# Side-chain swaps in a minibinder against ImuA

## The starting design

The target was ImuA, a protein from Alcaligenaceae associated with translesion DNA synthesis, and the binder was a 70-residue miniprotein. No binding data were measured for this work, and every structure and outcome is a prediction.

Target sequence: MPSPEQIHPALWRATQLARGVARSLPTGHPTLSAELPDGGWPLGSLIELLAPQPGIGEIRLLRPALAQLETRRPIALVQPPHAPHIASWMSWRLDPRQLLWVAPEKPLDALWAAEQILKNGSCGALLCWLPHVRPESLRRLHLAAQASDLLFVALRPASAAQHATPAPLRLALAPAPGGLSVHIL

Starting binder sequence: DKSRRKITVYGPEPSVEPDPDNPKAVRITMGGTSITLPLPGDSEKVKLTITKYERLSDDLIRVTAVVEAQ

The binder's first strand ran alongside a target strand, with backbone hydrogen bonds from K6, T8 and Y10 to target E105, A103 and W101. Binder R5 formed a salt bridge with target D109. On the binder's third and fourth strands, I28, M30, I35 and L37 covered a largely nonpolar target surface that included L100, V102, W112 and I117.

Each variant was compared with the reference, the best design up to that point, which was initially the starting design.

## The nonpolar surface and the paired strand

The first swap, M30K, replaced a binder methionine that lay against target R97 and L100. Predicted binding was much weaker. The lysine reached target R97 through L100 and hydrogen-bonded to the R97 backbone, but binder I28 and L37 lost contact with target V102 and I117, respectively. A positive charge probably fitted poorly between a leucine and an arginine.

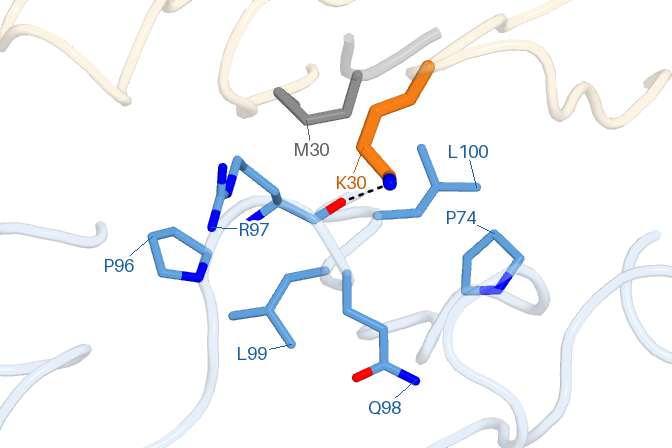
M30K near target R97 to L100, with the old side chain in gray, the new one in orange and target residues in blue. Each close-up shows one of several predicted models, with close polar atoms joined by dashes; a bond that most other predictions lack is treated as absent in the text.

V9I, E13I and S34N were made together, at binder positions that had only grazed the target: V9 at W101, E13 at R97, and S34 at P74, L100 and S122. The combination was expected to hurt considerably. The new side chains made little contact, and the binder's hold on target V102 and R97 loosened. No single swap could be blamed.

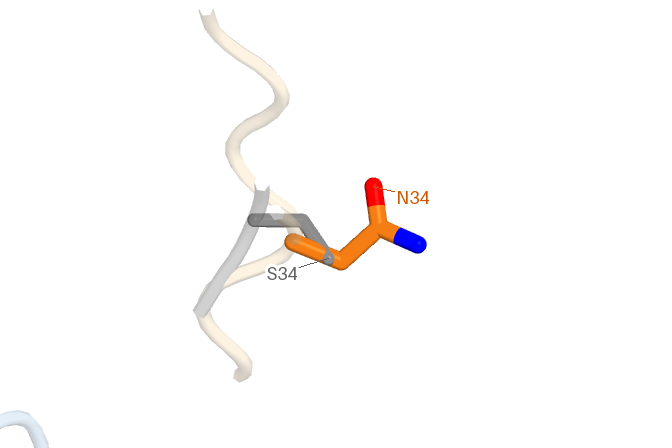
S34N, with the old binder laid onto the new pose and no target residue near enough to be drawn.

I35S changed a binder isoleucine nestled among target P74, L100 and I117. Predicted binding fell sharply, and the variant could not be placed reliably on the target. Serine was presumably too small and polar to fill this hydrophobic space.

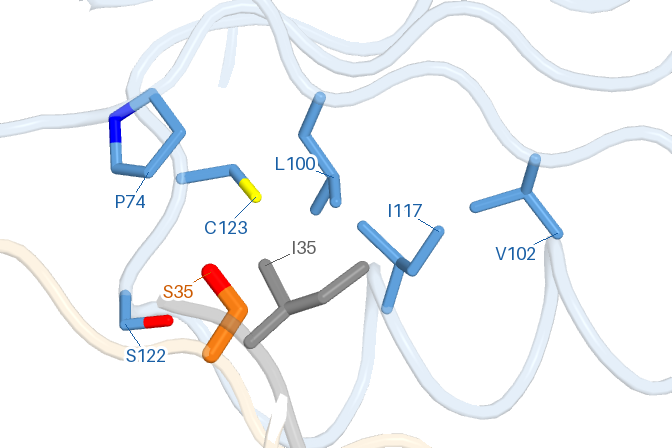
I35S among target P74, L100, V102 and I117.

Binder Y10, which rested against target P84 and W101 and paired with the W101 backbone, was next exchanged in Y10K. This swap was also expected to hurt badly, and the binding position became uncertain. A flexible, charged chain probably could not replace the broad face of an aromatic ring.

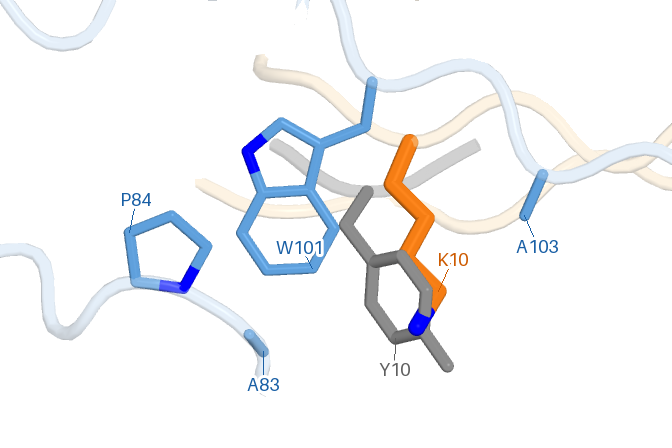
Y10K beside target A83, P84, W101 and A103.

## Around the target's W112 helix

P38T replaced a binder proline that touched target Q116 and hydrogen-bonded through its backbone to W112. Predicted binding was stronger, and the variant became the reference. Threonine kept the hydrogen bond but lost the Q116 packing, so the contacts did not explain the gain. A less constrained backbone may have contributed.

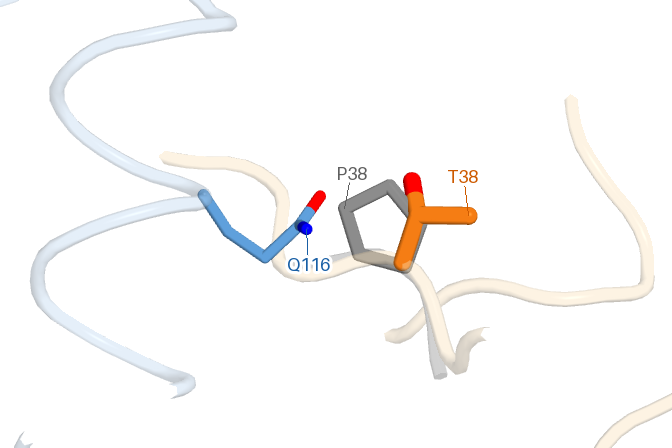
P38T next to target Q116.

L37F enlarged a binder side chain that sat against target W112 and A113. In this reference, it made predicted binding much weaker. The ring added contacts with target Q116 and I117, but binder P12, M30 and L39 lost theirs with P96, R97 and W112, respectively. Accommodating it may have disturbed the rest of this interface.

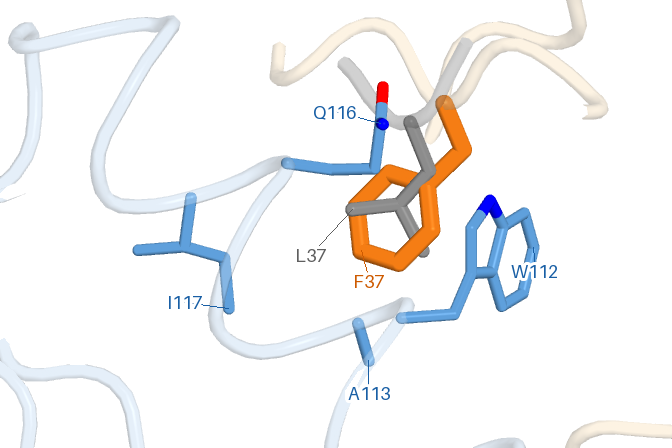
L37F against target W112, A113, Q116 and I117.

Binder V67 had no lasting contact with the target, and V67I lengthened it slightly. Predicted binding was essentially unchanged, so the swap was not kept. The isoleucine only brushed target W112, probably too lightly to matter.

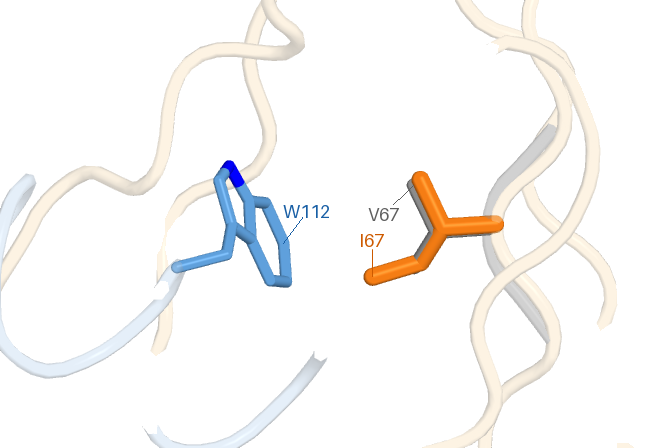
V67I near target W112.

## The first strand and the nonpolar surface together

Another variant combined V9T, S34N and L37F. Binder V9 had lightly touched target W101, S34 had skirted P74, L100 and S122, and L37 had contacted W112 and A113. The set was expected to hurt greatly. F37 extended to target V102 and I117, but the binder shifted, and its K6 paired with target A103 instead of E105. This slip in strand register may have been costly, although it could not be traced to one swap.

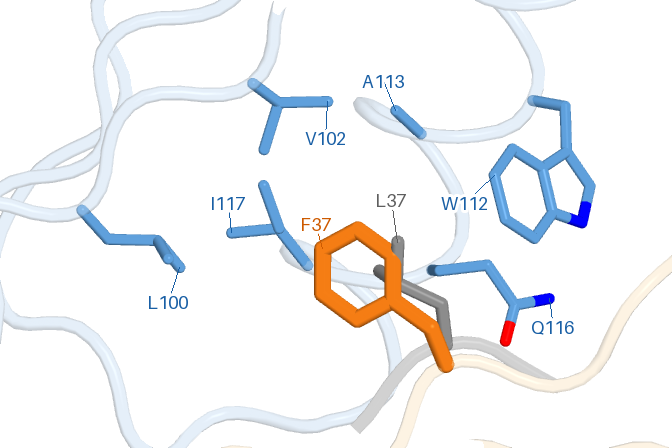
L37F among target L100, V102, W112, A113, Q116 and I117.

Y10Q, L37M and L39S jointly altered binder Y10, which lay on target A83, P84 and W101, and two leucines that met target W112. Much weaker binding was predicted. The binder moved, Q10 retained only its W101 contacts, M37 scarcely reached W112, and S39 lost steady contact. Reduced nonpolar coverage at both sites was a plausible cause, though the swaps were not separated.

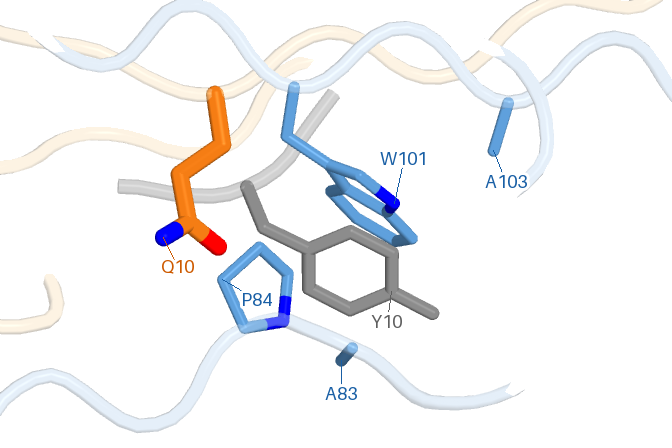
Y10Q beside target A83, P84, W101 and A103.

M30L exchanged the binder methionine bridging target R97 and L100 for another hydrophobic residue. Predicted binding nevertheless dropped steeply. Leucine touched only L100, and binder L37 lost target A113. Together with M30K, this suggested that the site preferred a chain that was long and unbranched as well as uncharged.

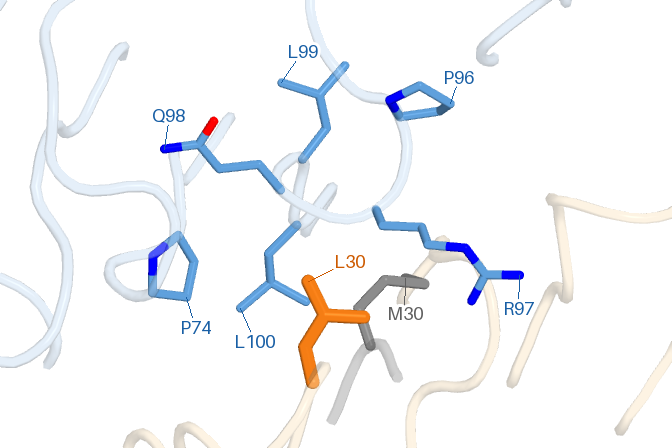
M30L near target P74 and P96 to L100.

## The loop after the first strand, and the fourth strand

P12A, P14V and T36P were introduced together. Binder P12 had contacted target P96 and R97, P14 had no steady partner, and T36 had grazed Q116 and N120. The trio was expected to help, and all three swaps were carried into the new reference. A12 kept the R97 contact, V14 lightly touched L100, and P36 settled against N120, while binder R4 gained a salt bridge to target E105. Moving prolines out of the loop and into the strand may have reseated the binder, but the individual contributions were unknown.

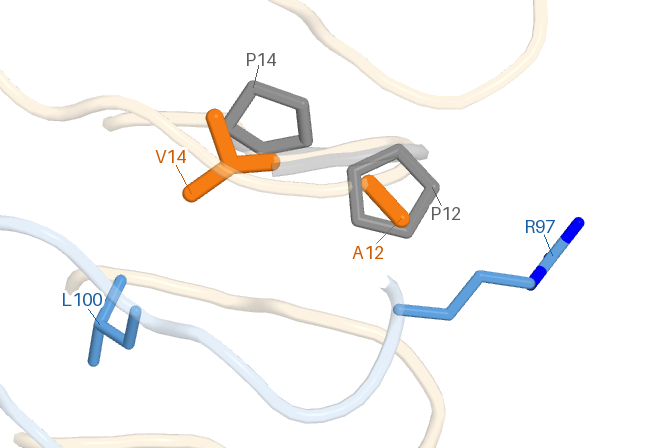
P12A and P14V near target R97 and L100, with the old binder laid onto the new pose.

A12F then placed a large ring where the binder's alanine met target R97. It was expected neither to help nor to hurt, and alanine stayed. Phenylalanine found no partner beyond R97, suggesting that extra bulk had little to fill there.

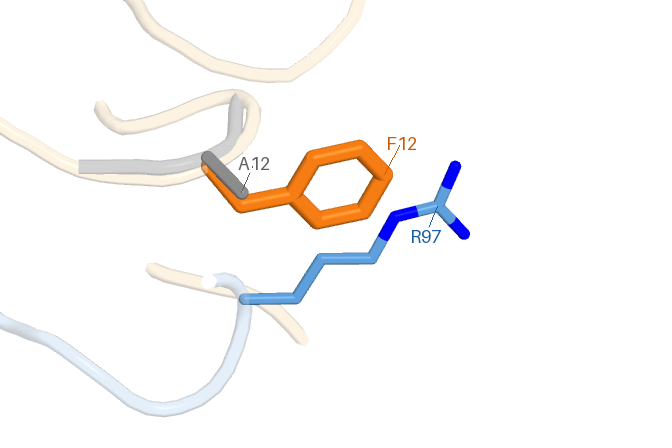
A12F beside target R97.

L37F was tried again, in a reference where binder L37 now touched target W112 and Q116. This time predicted binding strengthened, and the variant became the reference. The ring spanned target W112, A113, Q116 and I117, as it had in the earlier single swap, but the only loss elsewhere was a hydrogen bond from binder T33 to the target R72 backbone. The intervening swaps at positions 12, 14 and 36 had apparently allowed the ring to fit without the earlier disruption.

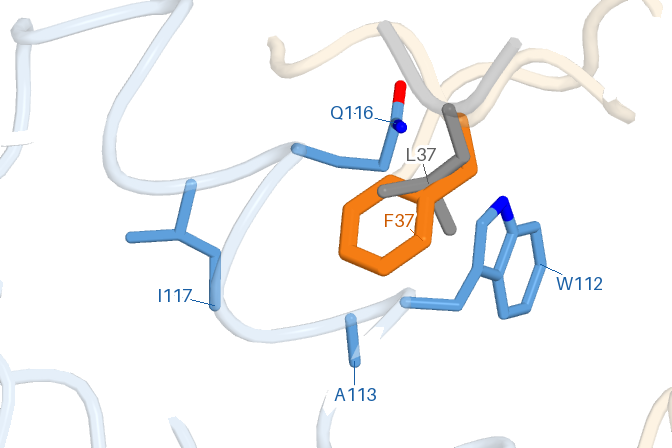
L37F in the updated binder, with target W112, A113, Q116 and I117.

## Flanking contacts and the strand pairing

I28V shortened a binder side chain that leaned on target L100. Predicted binding held roughly steady, and the swap was not adopted. Valine scarcely reached L100, but new contacts from binder I7 and V67 to target W112 may have compensated.

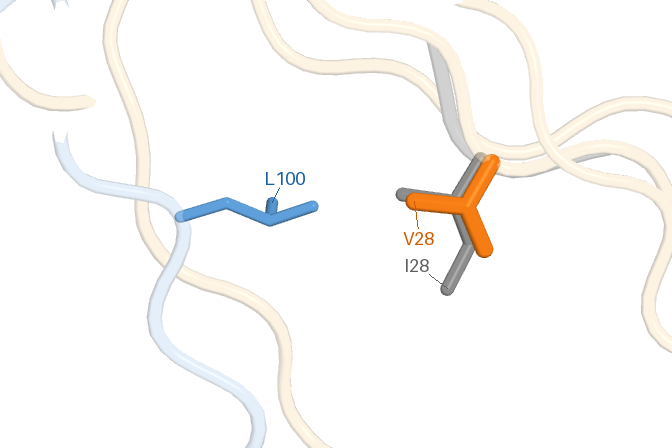
I28V near target L100.

At binder position 39, where leucine met target W112, the swap was L39M. It made no appreciable difference to predicted binding, so leucine was retained. Methionine made the same contact, and either nonpolar chain seemed adequate.

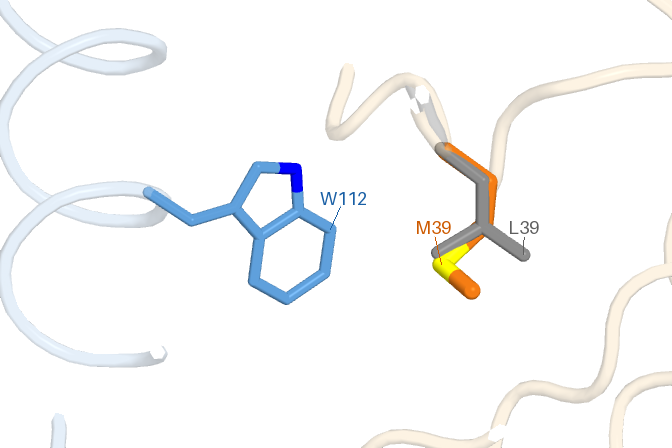
L39M against target W112.

L60M changed a binder leucine resting on target W89. The predicted effect was again neutral, and the reference stood. Methionine also reached target P84, a gain possibly offset by binder I28 losing target L100.

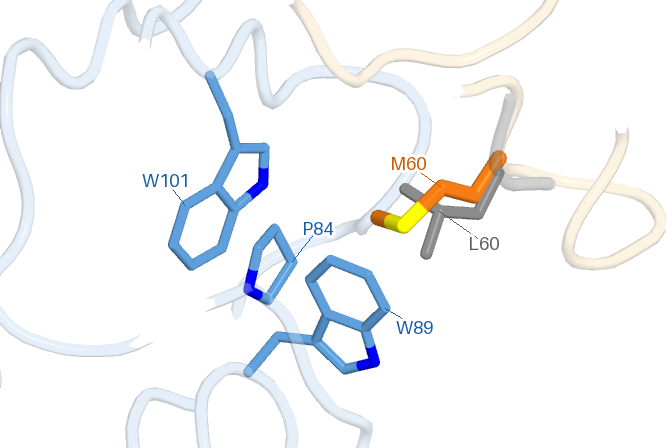
L60M near target P84, W89 and W101.

V9P altered a binder residue that only skimmed target L100 and W101 but lay between the strand-pairing residues T8 and Y10. It was expected to hurt severely, and no dependable placement emerged. Proline lacks a backbone NH and restricts the chain's geometry, so it probably distorted the paired strand.

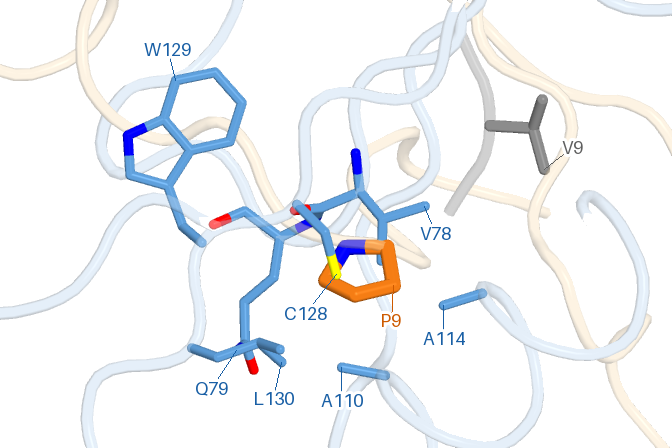
V9P laid onto the earlier design's pose, with target V78, Q79, A110, A114 and C128 to L130.

## What the predictions favor

The best design overall carried P12A, P14V, T36P, L37F and P38T. Its interface was modelled with confidence, and its predicted binding was much stronger than that of the starting design.

Final binder sequence: DKSRRKITVYGAEVSVEPDPDNPKAVRITMGGTSIPFTLPGDSEKVKLTITKYERLSDDLIRVTAVVEAQ

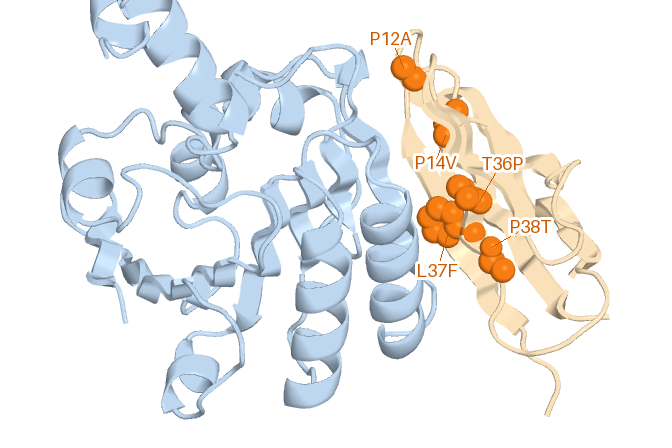
The final complex, with the target in pale blue, the binder in pale orange and side chains that differ from the start as orange spheres.

The predictions favor a regular first strand in which binder K6, T8 and Y10 pair with target E105, A103 and W101, while R4 and R5 form salt bridges with target E105 and D109. They favor an aromatic ring at binder position 10 over target P84 and W101, methionine at 30 beside target L100, and a sizeable hydrophobic residue at 35 against target I117.

Along the target's W112 helix, threonine is preferred to proline at binder position 38. Phenylalanine at 37 is favored only in context, having helped once A12, V14 and P36 were present. Binder positions 12, 28, 39, 60 and 67 tolerated the nonpolar alternatives tried, without predicted gain.

The predictions argue against lysine at binder positions 10 or 30, leucine at 30, serine at 35 and proline at 9, and they urge caution with combinations that shift the strand pairing or uncover target W112.